User: What chemical problem does this site on a flowering-plant acid phosphatase pose for a binder?

Advisor: It mixes greasy and charged chemistry. Phenylalanine, leucine, valine and methionine side chains lie across its helices and strands, with arginines and polar loops among them. A binder has to cover the nonpolar surface without leaving charges or backbone groups buried and unpaired. Every structure and outcome discussed here comes from computation, and nothing has been measured.

User: The target sequence is: MTTSSMASTTADNSQTTEPFSVLFVCLGNICRSPAAEGVFRHLVKERGLDSKFYIDSAGTINYHEGGPADPRMRAASKRRGVEITSISRPLRPSDFRDFDLILAMDKQNKGGIVH

The starting design, a 64-residue minibinder, is: QIRRIRIEVVPPSDPAERREAERRRKEVKGGNGVSLAAFNDNGRPIEIFAYIEGDEIRIYIFDD

Structure prediction before any mutation:
Amino acid sequence: MTTSSMASTTADNSQTTEPFSVLFVCLGNICRSPAAEGVFRHLVKERGLDSKFYIDSAGTINYHEGGPADPRMRAASKRRGVEITSISRPLRPSDFRDFDLILAMDKQNKGGIVH
Amino acid sequence: QIRRIRIEVVPPSDPAERREAERRRKEVKGGNGVSLAAFNDNGRPIEIFAYIEGDEIRIYIFDD
Repeated sequence: MTTSSMASTTADNSQTTEPFSVLFVCLGNICRSPAAEGVFRHLVKERGLDSKFYIDSAGTINYHEGGPADPRMRAASKRRGVEITSISRPLRPSDFRDFDLILAMDKQNKGGIVH
Repeated sequence: QIRRIRIEVVPPSDPAERREAERRRKEVKGGNGVSLAAFNDNGRPIEIFAYIEGDEIRIYIFDD
């Protein structure tokens, strides 16, 4: 029996000298995916690894395109020292070529996609 | 150093998996990672927390 609540994706970046590119995806790209982007960037920065990653986020719809992440979330993240500066954009066909790993944040976005 | 990225969407339907996710949530709040309060598209509160374990970055979305 397959549960619909599970999304688990693993990628291995040990073989490249170029940054490993990661795209976080949710519906509107104003909350879940900017937050995932922010916490991921924060963690790699704390470990001195931020140059090893290229990190972005996108949405499956364009309703919020051009707008900032949710202001309540941005305020809360700033209090935690996590900067969220993303601007909402929809997924593009080029994302599937350009990103090593695409990670969905809910069932509507499906699990991660790796080229 | 970092060789893997793992993302798991919570809450799991299985009670044992849910207890494990809650245990790791406490570990993150104990200083081994970062957590962030957010909201889904419906305005319901969610929590995203992430930590590094060995060569792996793990990210959990806790949606109660």

Each variant is compared with the parent, the best design so far. What happens with arginine in place of the binder's Ile2 and valine in place of Ile57?

Advisor: The variant ranks worse, and the starting design remains the parent. In the parent, Ile2 rests against the target's Leu49 and Ile57 against its Phe40, while the variant has no reliable predicted placement. Adding charge beside a leucine or shortening a packing side chain could each be costly, but the pair cannot be separated.

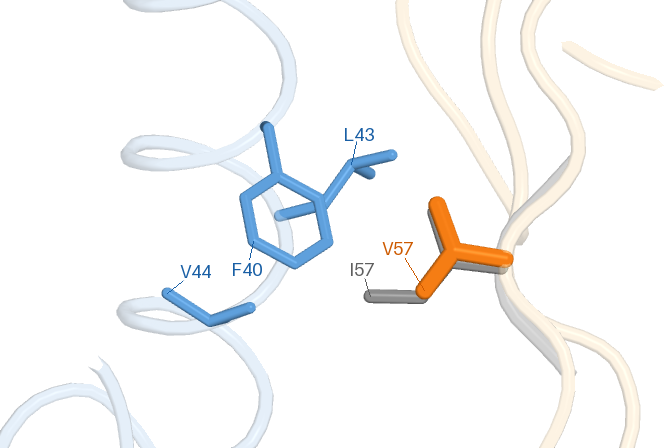
Valine in place of binder Ile57 near target Phe40, Leu43 and Val44, with the old side chain gray, the new one orange and the target blue. Each close-up shows one of several predicted models, with close polar atoms joined by dashes; the text counts only contacts that most of the models share.

User: What about valine in place of Ile2, with lysine in place of Arg4?

Advisor: The calculation disfavors the pair. The parent's Ile2 meets target Leu49 and its Arg4 meets target Thr10, but the variant's position is too uncertain to assign contacts. Both mutations keep the chemical class while shortening the side chain, so reach may matter at one site or both.

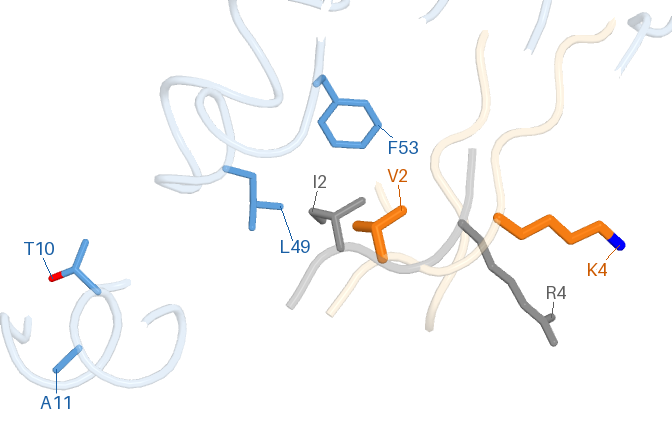
Valine in place of binder Ile2 and lysine in place of Arg4, with target Thr10, Ala11, Leu49 and Phe53.

User: And leucine in place of Ala50?

Advisor: That is expected to hurt. Ala50, on the binder's third strand, sits against Val39 on a target helix. With leucine the model finds no convincing arrangement, which suggests there is room for a methyl group but little more.

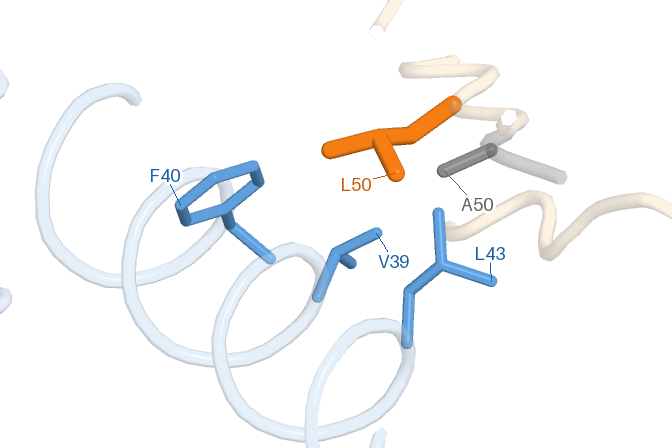
Leucine in place of binder Ala50, with target Val39, Phe40 and Leu43.

User: How does leucine in place of Ile7 fare alongside lysine in place of Asp41?

Advisor: It ranks worse. In the parent, Ile7 on the first strand nestles against target Phe24, Leu103 and Met105, while Asp41, in a loop, touches target Leu27 and forms a salt bridge with Arg32. The variant cannot be placed with confidence. Lysine would set a positive charge beside that arginine, a plausible cost, though leucine's different branching could also contribute.

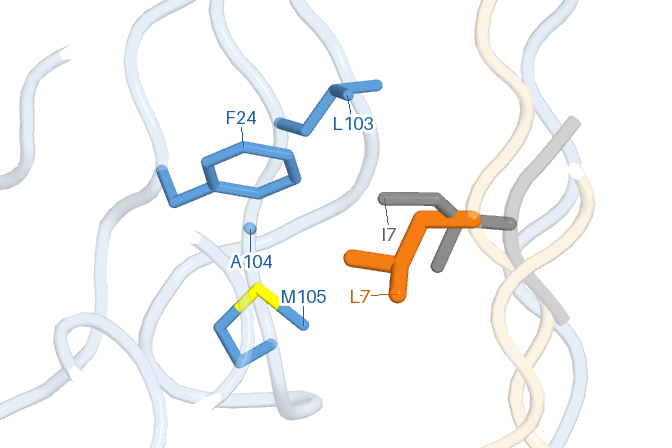
Leucine in place of binder Ile7, with the variant laid onto the parent's pose, near target Phe24, Leu103, Ala104 and Met105.

User: What does serine in place of Asp41 do alone?

Advisor: It is disfavored too, and no dependable pose emerges. Serine is polar but neutral, so it cannot replace the salt bridge to the target's Arg32. Since this mutation stands alone, it suggests that the carboxylate itself is valuable.

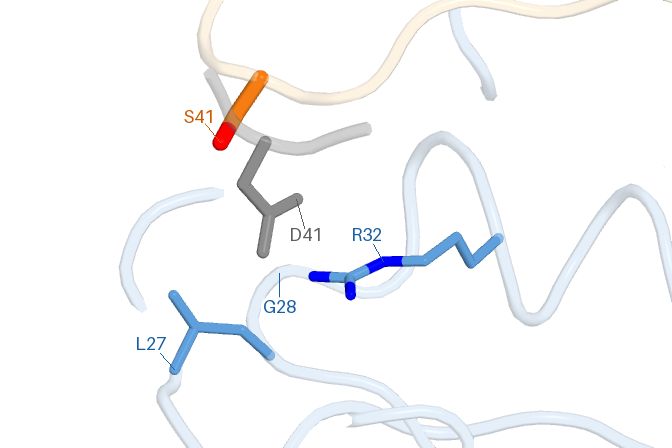
Serine in place of binder Asp41, with target Leu27, Gly28 and Arg32.

User: Suppose valine goes in place of Ala38?

Advisor: The design ranks worse. Ala38, on the second strand, lies against the target's Met73, and with valine the docking becomes uncertain. The added branches may crowd a close approach.

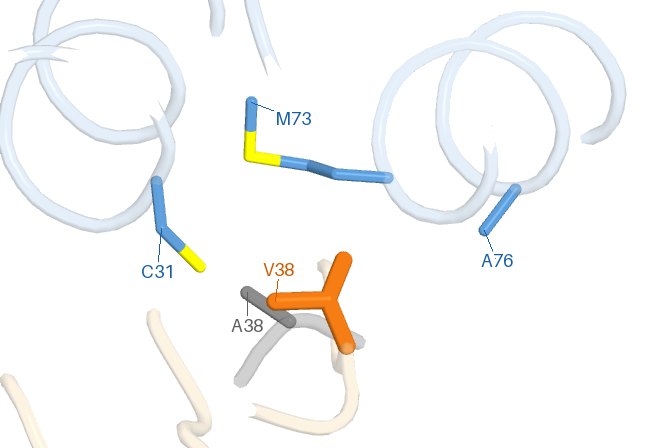
Valine in place of binder Ala38, with target Cys31, Met73 and Ala76.

User: And methionine in place of Ala38?

Advisor: This is also expected to hurt. Methionine is unbranched and flexible, yet it too leaves no trustworthy pose where alanine meets target Met73. Size is therefore a likelier explanation than branching, since it covers both replacements.

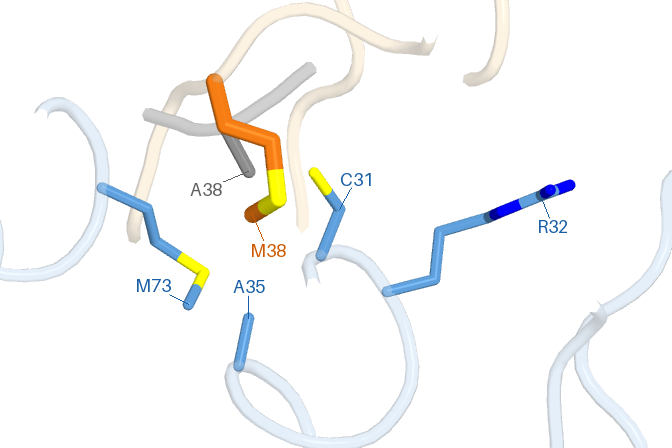
Methionine in place of binder Ala38, with target Cys31, Arg32, Ala35 and Met73.

User: What about tryptophan in place of Val34?

Advisor: The calculation disfavors it. Val34, on the second strand, fits against Val39, His42 and Leu43 of a target helix. The variant has no well-defined placement, perhaps because the large indole ring cannot occupy a space that suits valine.

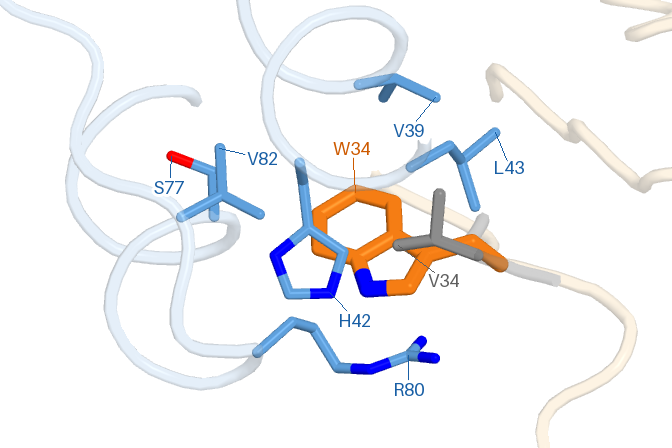
Tryptophan in place of binder Val34, with target Val39, His42, Leu43, Ser77, Arg80 and Val82.

User: And proline in place of Val34, with alanine in place of Ile52?

Advisor: That variant ranks worse, again without a reliable pose. Besides Val34's helix contacts, the parent has Ile52 lying against target Leu43 and Arg47. Proline removes a backbone NH from a strand, and alanine gives up most of isoleucine's surface, so either could be responsible.

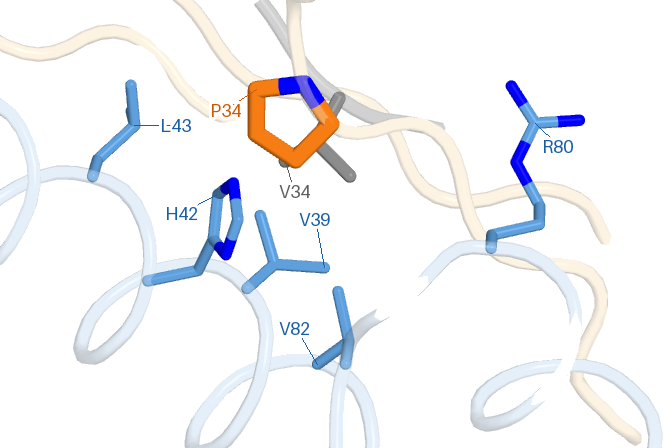
Proline in place of binder Val34, with target Val39, His42, Leu43, Arg80 and Val82.

User: What comes of methionine in place of Gln1?

Advisor: The ranking is about the same, and the starting design stays the parent. Gln1 only grazes the target's Leu49, and methionine makes no lasting contact, so little is traded at the tip of the chain.

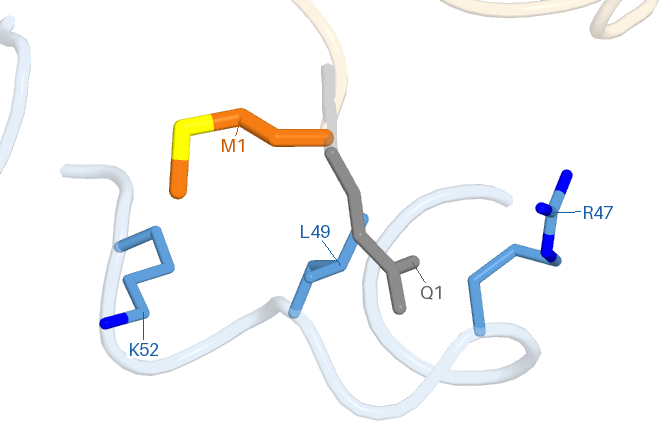
Methionine in place of binder Gln1, with target Arg47, Leu49 and Lys52.

User: How about aspartate in place of Glu8, together with proline in place of Gly31?

Advisor: This ranks far better and becomes the parent. Neither original residue has a steady contact with the target. Asp8, on the first strand, now brushes target Gln108 and Asn109, while Pro31, in a loop, brushes target Leu43 and Glu46.

The larger change lies elsewhere, as the binder shifts its pose. Its Arg3 and Ile5 gain backbone-to-backbone hydrogen bonds with target Val114 and Gly112 respectively, and Ile5 also packs against Val114. This resembles pairing between strands, which satisfies backbone groups that are costly to bury alone. Proline may stiffen its loop, or aspartate may let the strand settle differently, but neither can be credited separately.

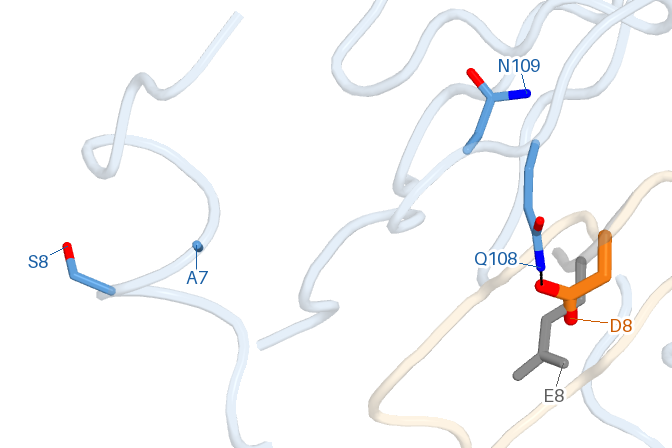
Aspartate in place of binder Glu8, with target Ala7, Ser8, Gln108 and Asn109.

User: On this parent, what does methionine in place of Gln1 do?

Advisor: Here it is expected to hurt, and it is not kept. Gln1 lightly touches target Leu49 and Lys52, whereas methionine just reaches target Ala11. The pose moves, and the binder's Ile7 loses a backbone-to-backbone hydrogen bond with target Asn109. That loss may account for the result, and a mutation that is neutral in one parent need not be in another.

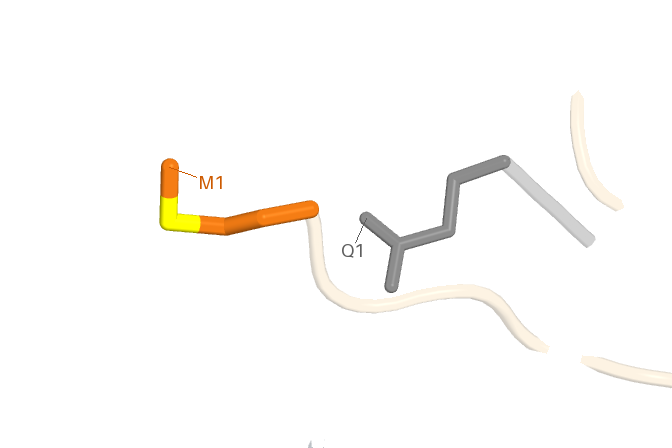
Methionine in place of binder Gln1, with the old binder laid onto the new pose and no target residue close enough to draw.

User: What about valine in place of Ile7?

Advisor: The calculation favors it, and it is carried forward. Valine keeps isoleucine's contacts with target Phe24, Leu103 and Met105 and the backbone pairing with Asn109, and it now packs against Asn109 too. It retains the beta branching that suits a strand, and being a carbon smaller may let it sit more snugly.

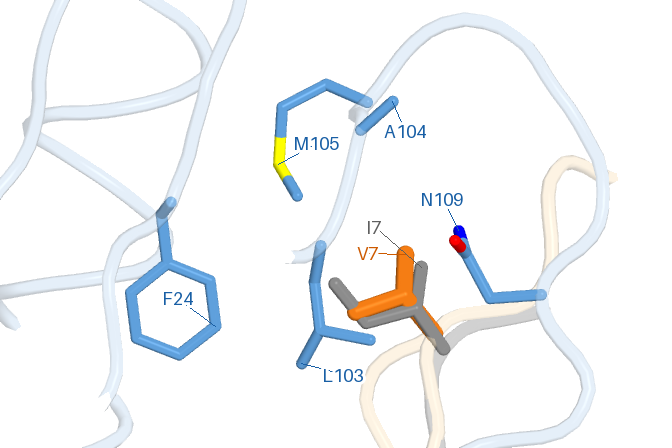
Valine in place of binder Ile7, with target Phe24, Leu103, Ala104, Met105 and Asn109.

User: And phenylalanine in place of Gln1, with threonine in place of Ile2?

Advisor: The pair ranks far worse. The parent's Gln1 skims target Leu49, and its Ile2 lies against Leu49 and Phe53, but the variant has no credible placement. Threonine would bring a hydroxyl to that greasy patch, though the bulky phenylalanine may share the blame. Every variant that replaces Ile2 fares worse, but each carries another mutation.

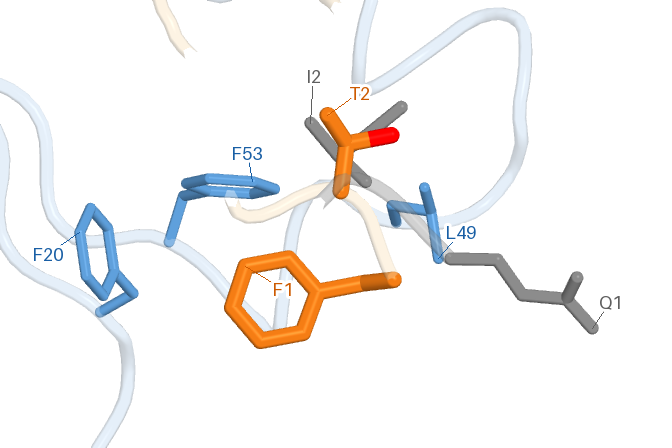
Threonine in place of binder Ile2 and phenylalanine in place of Gln1, with target Phe20, Leu49 and Phe53.

User: What happens with proline in place of Gly30?

Advisor: It is expected to help, and this variant becomes the parent. Neither residue holds a contact with the target, and the binder's Ser35 even loses its side-chain hydrogen bond to target Arg80, so the contacts do not explain the gain. A second proline beside Pro31 may restrict the loop to a useful shape.

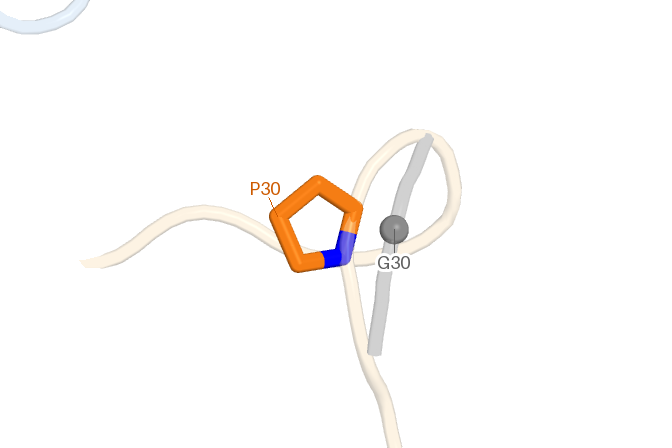
Proline in place of binder Gly30, with no target residue close enough to draw.

User: How does valine in place of Asn32 fare?

Advisor: It is strongly disfavored. Asn32, in the same binder loop, hydrogen-bonds to the target's Arg47, while valine cannot and only grazes target Leu43. Farther off, binder Arg6 loses its contact with target Gly111, and Val7 loses its packing on target Phe24 and a backbone hydrogen bond to Asn109. Asparagine may thus help seat the whole binder, through its hydrogen bond or the loop shape it permits.

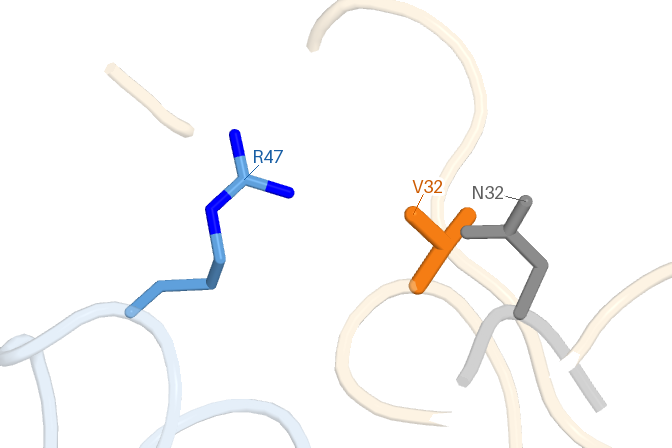
Valine in place of binder Asn32, with target Arg47.

User: And glutamate in place of Pro15?

Advisor: The variant ranks worse, so proline stays. This position in the binder's helix has no steady target contact either way. Yet binder Val7 loses a backbone hydrogen bond to target Asn109, Val9 trades target Asp106 for Met105, and Phe39 comes away from target Cys31. The effect is presumably indirect, perhaps through a loss of rigidity in the binder.

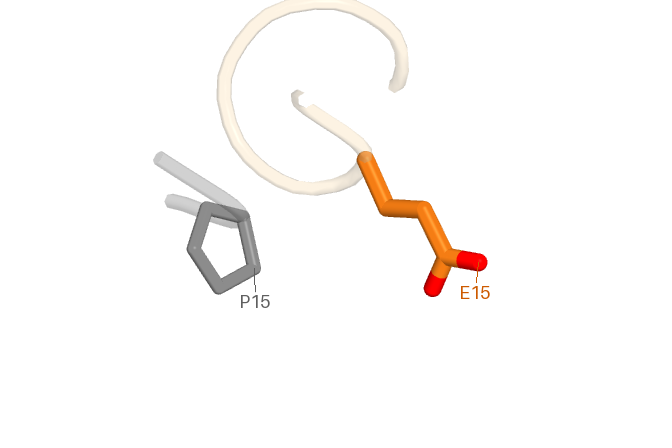
Glutamate in place of binder Pro15, with no target residue close enough to draw.

User: Which design is best overall?

Advisor: The one with valine in place of Ile7, aspartate in place of Glu8, and prolines in place of Gly30 and Gly31. It ranks far better than the start, and its predicted interface is confident.

Its sequence is: QIRRIRVDVVPPSDPAERREAERRRKEVKPPNGVSLAAFNDNGRPIEIFAYIEGDEIRIYIFDD

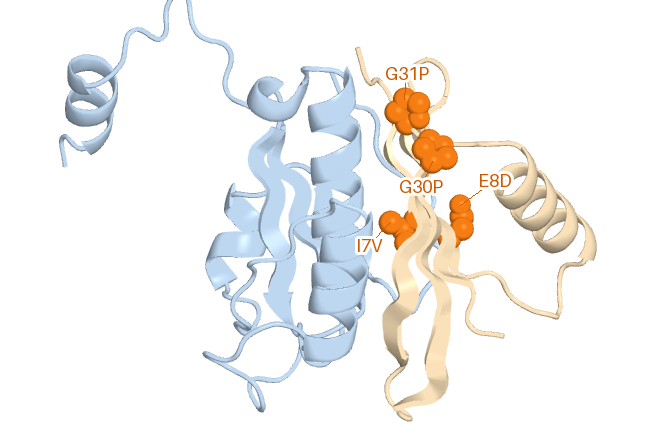
The whole final complex, with the target pale blue, the binder pale orange and the side chains that differ from the start as orange spheres.

User: So what does this target want from a binder?

Advisor: The predictions favor a sheet of modest nonpolar side chains, with hydrogen bonds along its edge. The binder's Ile5 and Val7 cover the patch formed by target Phe20, Phe24, Leu101, Leu103 and Met105, while the backbone at Arg3, Ile5 and Val7 pairs with target Val114, Gly112 and Asn109. Binder Ile2 covers target Leu49 and Phe53. Binder Val34, Leu36, Ala50, Ile52 and Ile57 meet the target helix bearing Val39, Phe40 and Leu43, although several of these are never varied alone.

The target's arginines call for polar partners: binder Asp41 for Arg32, binder Asn32 for Arg47, and the backbone of binder Ser35 for Arg80. Prolines at binder positions 15 and 30 are favored despite making no steady contact, and Pro31 and Asp8 are supported only as a pair.

The calculation argues against added bulk at binder positions 34, 38 and 50, at least in the starting design. It also argues against removing the charge of binder Asp41, making binder Asn32 nonpolar, or loosening the first strand's hydrogen bonds to the target.